Student: What surface does this minibinder cover on its target, an MmcQ/YjbR family DNA-binding protein from Enterococcus?

The target sequence is MSTVKRISEIEQRIQSFMDYGGTLPGAKSYYRVDWDTNYFEVAGKMFGMLSVQGSLSAIITLKNLPEKNEELREVYPGTVIPGYYANKTHWNSIYLQTTAFSDEGICQLILDSYQLVVAKLTKKHSKHYFLKGRV

The starting binder is SREEQEAKLEFIERMARVIEELLSGKKSRAETIRTARDVLSMLGYAADDFEDMADASALLERVERNYEPLKREERRLRRELRRQ

Here is the predicted structure of the unmutated complex.
Amino acid sequence: MSTVKRISEIEQRIQSFMDYGGTLPGAKSYYRVDWDTNYFEVAGKMFGMLSVQGSLSAIITLKNLPEKNEELREVYPGTVIPGYYANKTHWNSIYLQTTAFSDEGICQLILDSYQLVVAKLTKKHSKHYFLKGRV
Amino acid sequence: SREEQEAKLEFIERMARVIEELLSGKKSRAETIRTARDVLSMLGYAADDFEDMADASALLERVERNYEPLKREERRLRRELRRQ
Repeated sequence: MSTVKRISEIEQRIQSFMDYGGTLPGAKSYYRVDWDTNYFEVAGKMFGMLSVQGSLSAIITLKNLPEKNEELREVYPGTVIPGYYANKTHWNSIYLQTTAFSDEGICQLILDSYQLVVAKLTKKHSKHYFLKGRV
Repeated sequence: SREEQEAKLEFIERMARVIEELLSGKKSRAETIRTARDVLSMLGYAADDFEDMADASALLERVERNYEPLKREERRLRRELRRQ
């Protein structure tokens, strides 16, 4: 019984999350040279970043409401950390080596981040880009 | 923990590199605006204040204010990790 994932499992996790994020309506997932990281976007707005290489320090960084981010850090201490450097950040990072957080749970957080970004687009751009797909 | 500090340092180093590139003027105007918004969002600024801002100079001024504090934190973390 392992408390951390093997490197090959982390690499599979990275690919699975890249695939999942890219299936969301209007979303793209790809390597972004300027950040040197895997990048999730919808309509040119970032909703996540994901480590490129499988390693014990590999993370996924996702947006959520500040109070939800605080709750996640309390529930998953040592696994979920602040996304960085400003107090009150809208971003958390999750270590991909963890066995405490399921793939399905992380995929839900990817979806949550996407939905926060889309909701802001819907408020501003719904008149011109009325959603034709499922969102 | 050491692992948390290593992940934090890696992110700070990446952020600092992106900010340096922004300030160097190498990116197009559109790329500058997009990337500066990304930086401010990751630093915890309220997205509503800048997500629709199209003024690259104003965005860069906000980004630039964060550069020196970020570099100080980077150096601090490096020193701490080397002592461990």

Tutor: Its first two helices lie across strands and loops rich in aromatic residues, including the target's W35, Y84, Y85, W91 and Y95, with charged residues such as R32, D34 and K120 nearby. The structures and outcomes are all predictions, with no measured affinity behind them.

Student: I'll name binder substitutions and the target residues they meet. Take E10F+D38V. E10 grazes S57, while D38 forms a salt bridge with R32, hydrogen-bonds to Y39 and rests against W35 and M46.

Tutor: This mutant scores far below the starting design and has no reliable placement on the target. Valine cannot keep aspartate's polar bonds, a plausible cause, but the bulky F10 may contribute.

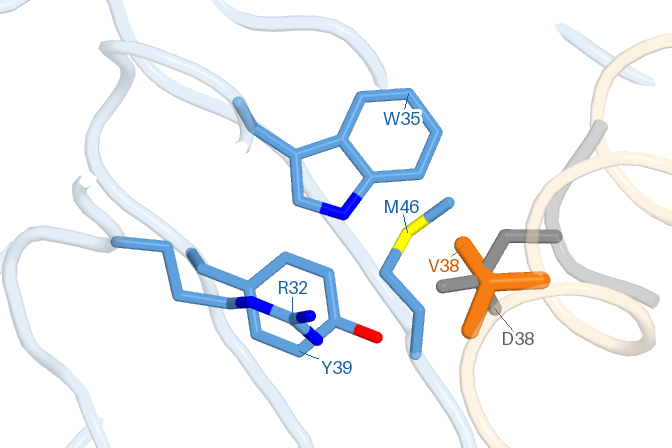
D38V beside target R32, W35, Y39 and M46, with the old side chain gray, the new one orange and target residues blue. Dashes in these pictures mark polar contacts in a single prediction; some don't hold up in repeat predictions, and the text doesn't count them.

Student: What about T35I? The binder's T35, in helix 2, hydrogen-bonds to R32.

Tutor: It underperforms the start in silico, and its position on the target is uncertain. Isoleucine is larger and lacks the hydroxyl, so it probably suits the arginine poorly.

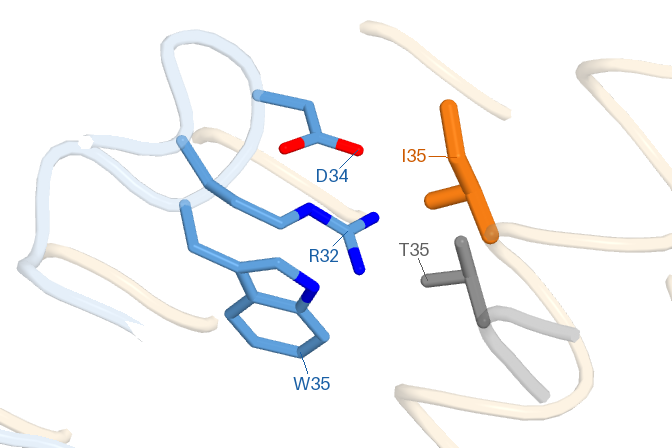
T35I with target R32, D34 and W35.

Student: And R17A, in helix 1, where arginine only brushes D36?

Tutor: The score is about level with the start. Alanine makes no lasting contact, and binder E4 loses a backbone hydrogen bond to Y95. The arginine seems dispensable.

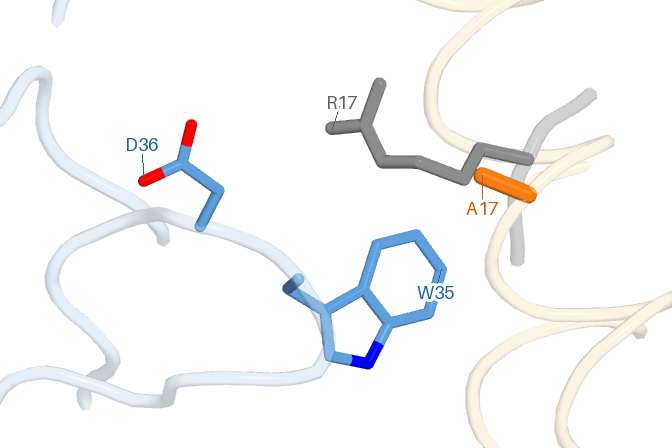
R17A near target W35 and D36.

Student: M15 lies against the target's W35. How does M15Q do?

Tutor: There is little change. Glutamine lies against the same ring, suggesting that a polar side chain of similar length can serve here.

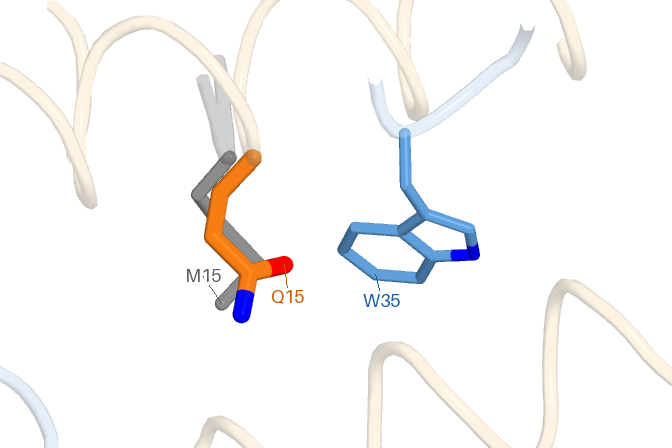
M15Q beside target W35.

Student: What does T35W do in place of the threonine that bonds to R32?

Tutor: It scores far below the start, with no dependable bound arrangement. The large indole probably cannot fit there or replace the hydroxyl's bond.

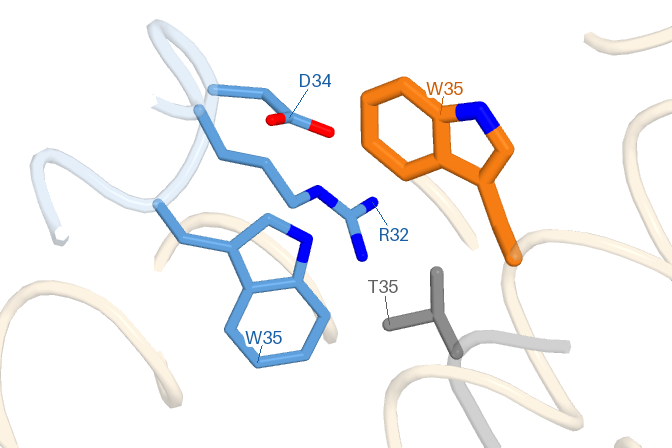
T35W with target R32, D34 and W35.

Student: Consider R14N+T35D. R14 hydrogen-bonds to the backbone of target W35 and leans on W35 and T37; T35 bonds to R32.

Tutor: The pair roughly ties with the start. N14 has no persistent contact, while D35 forms a salt bridge with R32 and touches W35, though it sits near the like-charged D34. Helix 1 also exchanges several contacts. A gain at one position could be masking a loss at the other.

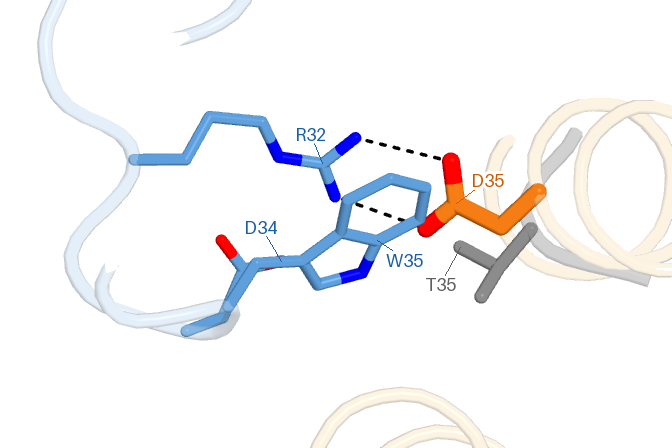
T35D among target R32, D34 and W35.

Student: How about A46D? This loop alanine has no regular target partner.

Tutor: It outperforms the start in silico and becomes the best design so far. D46 only skims K120. Attraction to that lysine may help, though no salt bridge appears.

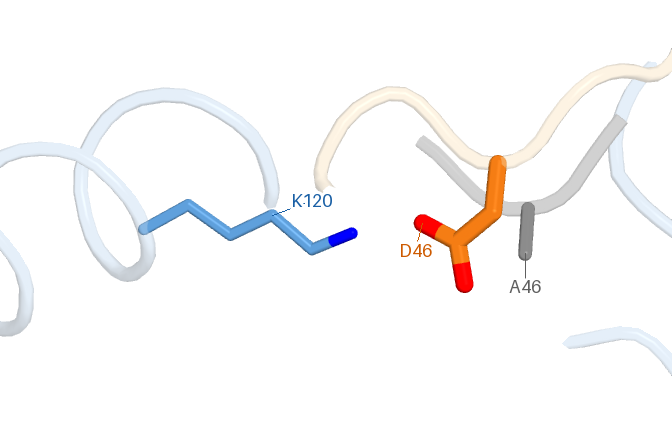
A46D near target K120.

Student: With D46 in place, what about E10D, shortening the glutamate that grazes S57?

Tutor: This scores above the A46D design and is kept. D10 has no stable contact itself. Binder R14 gains a salt bridge with D36, while binder T35 loses a hydrogen bond to D34 and D38 loses contact with the tryptophan. Any benefit is probably indirect.

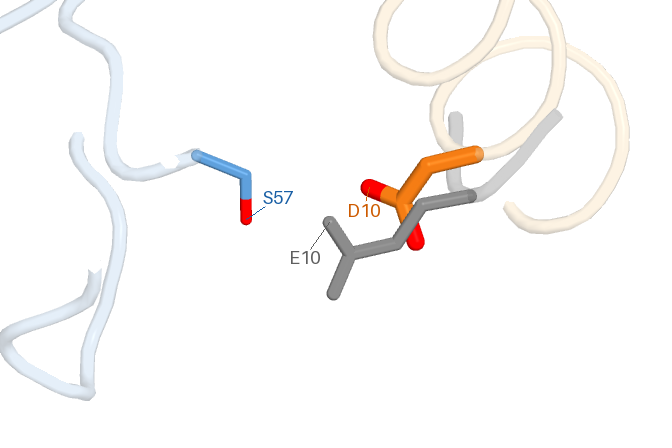
E10D near target S57.

Student: Next is A7L+M42L. At this stage A7 touches Y95, and M42 sits against the target's M46 and W91.

Tutor: The mutant outperforms the best design so far in silico, so both leucines join D10 and D46. L7 reaches I59 as well as Y95, and L42 adds W35 and M49 to its partners. Fuller hydrophobic packing likely outweighs the lost backbone hydrogen bonds from binder E3 and E4 to Y95, but neither leucine can be credited alone.

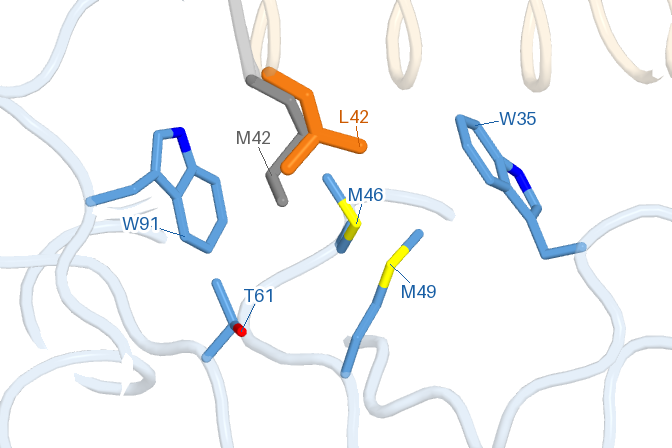
M42L amid target W35, M46, M49, T61 and W91.

Student: L70, in helix 3, rests on Y85. What happens with L70A?

Tutor: It scores below the best design so far. Alanine still touches Y85, but binder K8 no longer does, and new contacts elsewhere don't compensate. A methyl group probably covers the ring less well.

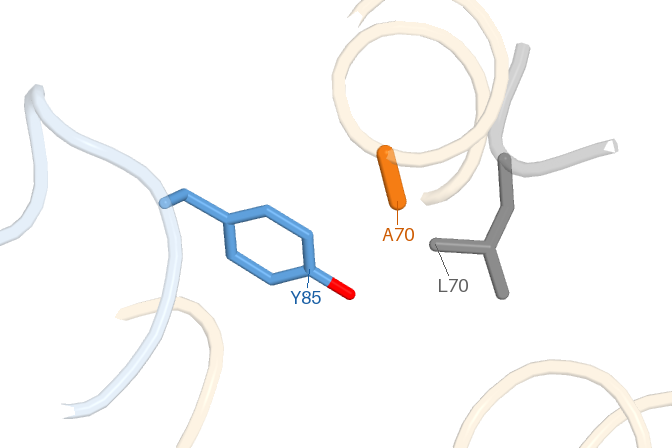
L70A beside target Y85.

Student: Would T35Y serve where threonine bonds to R32?

Tutor: It underperforms by a wide margin in silico. Tyrosine touches and hydrogen-bonds to D34 instead of R32, and binder K27 loses its salt bridge to D34. Contacts from K8 to Y85 and D38 to Y39 also vanish. The ring seems to disrupt the polar network despite carrying a hydroxyl.

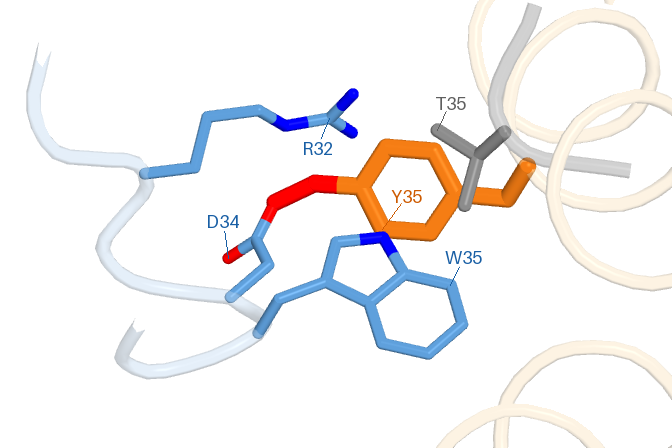
T35Y with target R32, D34 and W35.

Student: And A47V, at a loop alanine that just reaches K63?

Tutor: It scores on a par with the best design so far and isn't kept. Valine finds no steady partner. Binder D48 gains packing against K120 while E51 loses a salt bridge to K45, perhaps an even trade.

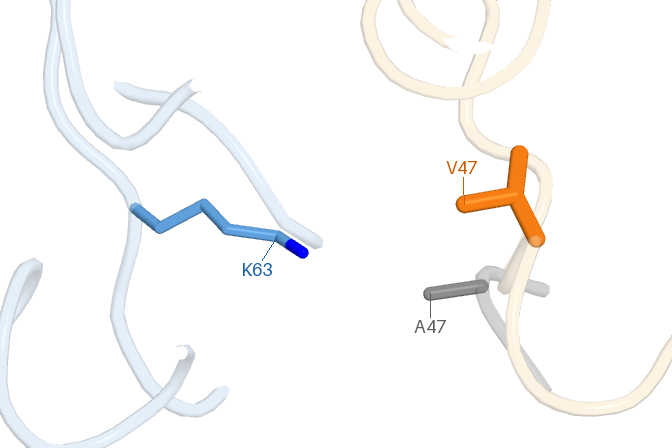
A47V near target K63.

Student: E51 holds K45 through that salt bridge and a backbone hydrogen bond. What about E51D?

Tutor: The result is essentially unchanged, so E51 stays. Aspartate loses the hydrogen bond but keeps the salt bridge, suggesting that charge matters more than length here.

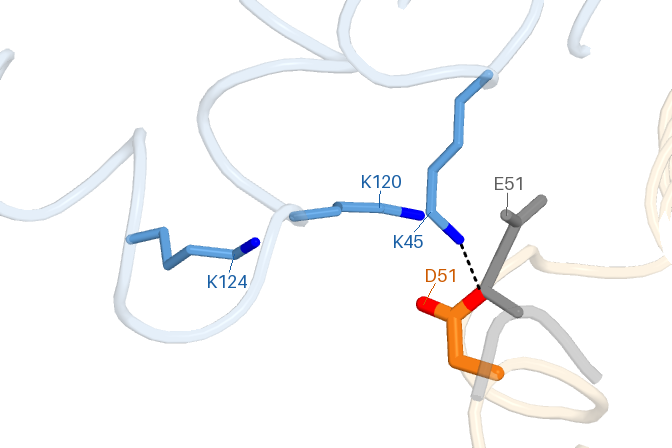
E51D with target K45, K120 and K124.

Student: Take E4P+D38E. E4 lies against I81. D38 pairs with R32, hydrogen-bonds to Y39, and nestles against that tyrosine, W35 and M46.

Tutor: This comes out about even and isn't carried forward. P4 merely brushes Y95. E38 preserves aspartate's contacts and adds a hydrogen bond to W35, so either acid appears able to fill this site, although proline's effect can't be separated.

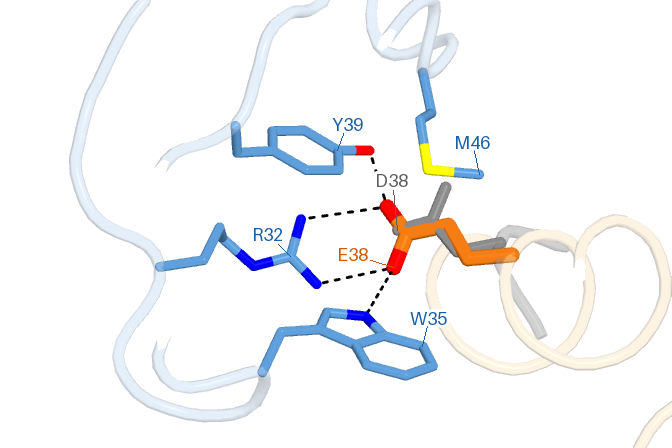
D38E among target R32, W35, Y39 and M46.

Student: How does T35H fare, again replacing the threonine bonded to R32?

Tutor: It lands far below the best design so far. Like tyrosine, histidine bonds to D34 instead, and binder K27's salt bridge disappears. Polarity alone seems insufficient: the position appears to need a small side chain that engages R32.

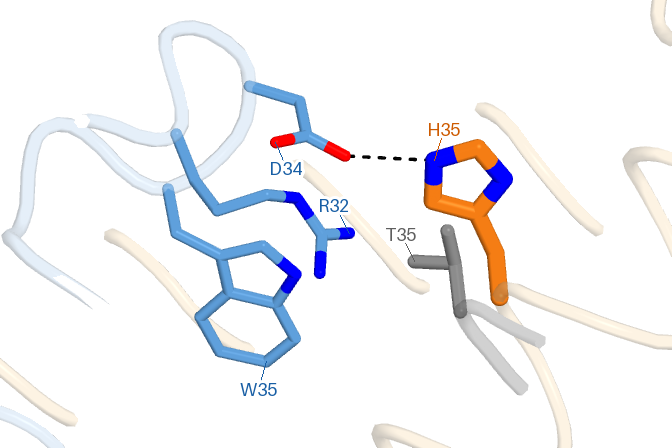
T35H with target R32, D34 and W35.

Student: What about F11K+M15L? F11 lies against Y84, and M15 against W35.

Tutor: In silico the pair underperforms heavily. K11 touches G83 and Y84 and hydrogen-bonds to S93 and the backbone of P82 and G83. L15 keeps W35 and, along with binder L42, picks up Y84. Those bonds may not repay burying a charge where an aromatic ring was, though L15 could share the blame.

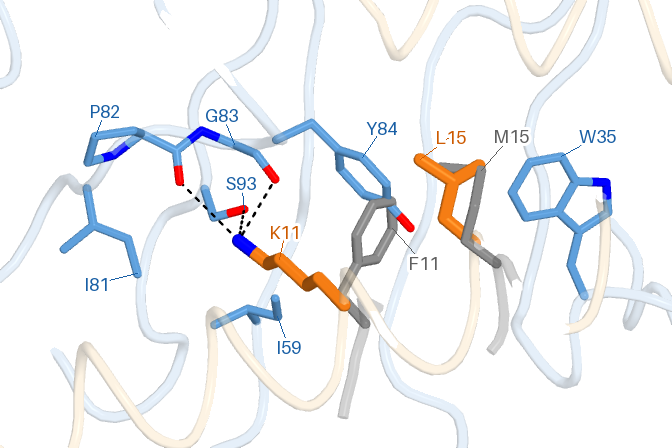
F11K+M15L with target W35, I59, I81, P82, G83, Y84 and S93.

Student: L43, in helix 2, sits against Y85. And L43F?

Tutor: That scores below the best design so far. Phenylalanine only grazes Y85 and A86, and binder K8 and L70 both lose Y85. The rigid ring probably spoils their shared fit around the tyrosine.

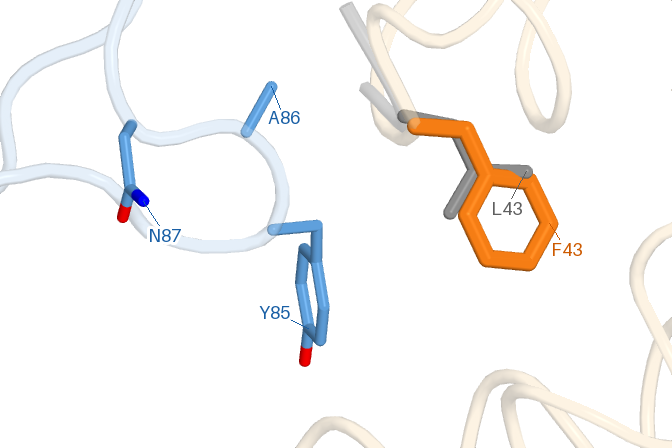
L43F near target Y85, A86 and N87.

Student: R14 now hydrogen-bonds to the backbone of target W35 and D36 and forms a salt bridge with D36. What does R14I do?

Tutor: It underperforms in silico. Isoleucine touches W35 but makes none of those bonds, and binder K8 loses Y85. The missing polar bonds may explain it, with a caveat: R14N also gave up the arginine without a net cost, though alongside T35D in an earlier design.

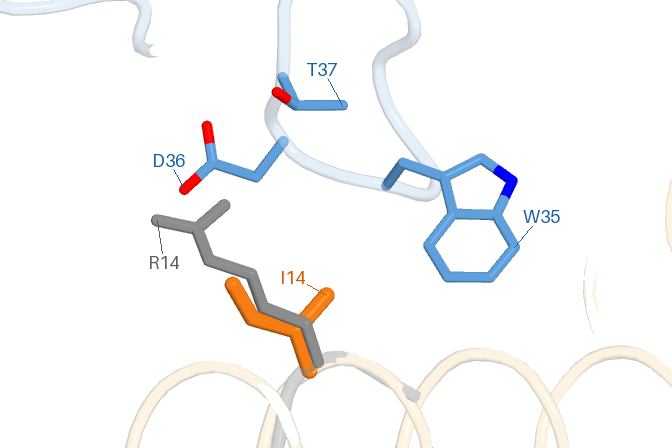
R14I with target W35, D36 and T37.

Student: V18 also rests on the target's W35. How does V18Q compare?

Tutor: Its score falls below the best design so far. Glutamine keeps the W35 contact and adds a hydrogen bond to the backbone of D34, so the contacts don't explain the drop. A compact nonpolar group may simply suit this spot better.

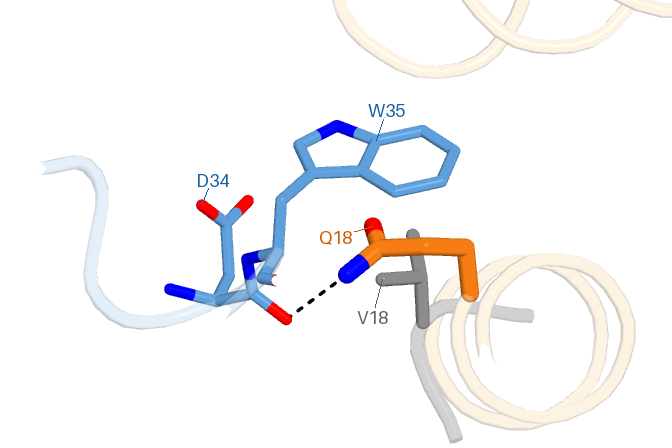
V18Q beside target D34 and W35.

Student: Which design comes out best overall?

Tutor: The one carrying A7L+E10D+M42L+A46D. It scores far above the start, and its interface is predicted with confidence.

Its sequence is SREEQELKLDFIERMARVIEELLSGKKSRAETIRTARDVLSLLGYDADDFEDMADASALLERVERNYEPLKREERRLRRELRRQ

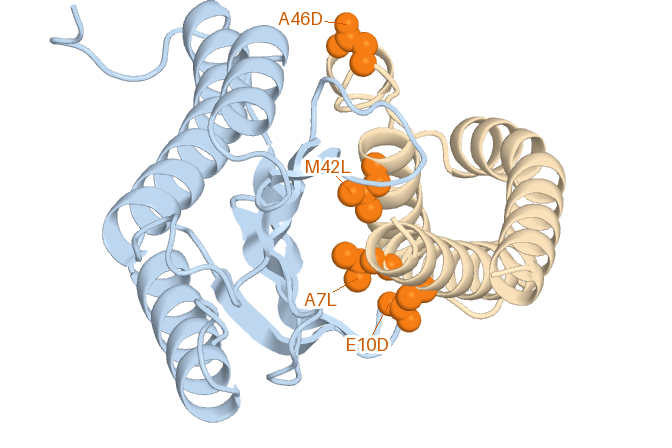
The final complex, with the target pale blue, the binder pale orange and side chains that differ from the start as orange spheres.

Student: So what does this target want from a binder?

Tutor: The predictions favor well-fitted hydrophobic packing bordered by matched polar groups. Binder L7 covers target I59 and Y95, and L42 sits among W35, M46, M49 and W91, though these leucines are supported only as a pair. Binder F11 meets Y84, L43 and L70 meet Y85, and M15 and V18 meet W35, with glutamine tolerated at 15.

At the target's R32, they favor an acid at binder position 38 and a small polar partner at 35: threonine, or possibly aspartate. Binder R14 and K27 pair with the target's D36 and D34, while the acidic D48, E51 and D52 face K120, K45 and K124. Aspartate is favored at binder positions 10 and 46, despite little direct contact.

Above all, the predictions argue against rings at binder position 35. They also disfavor isoleucine at 35 or 14, glutamine at 18, phenylalanine at 43 and alanine at 70. Valine at 38 and lysine at 11 are suspect, though each appears only with a second substitution.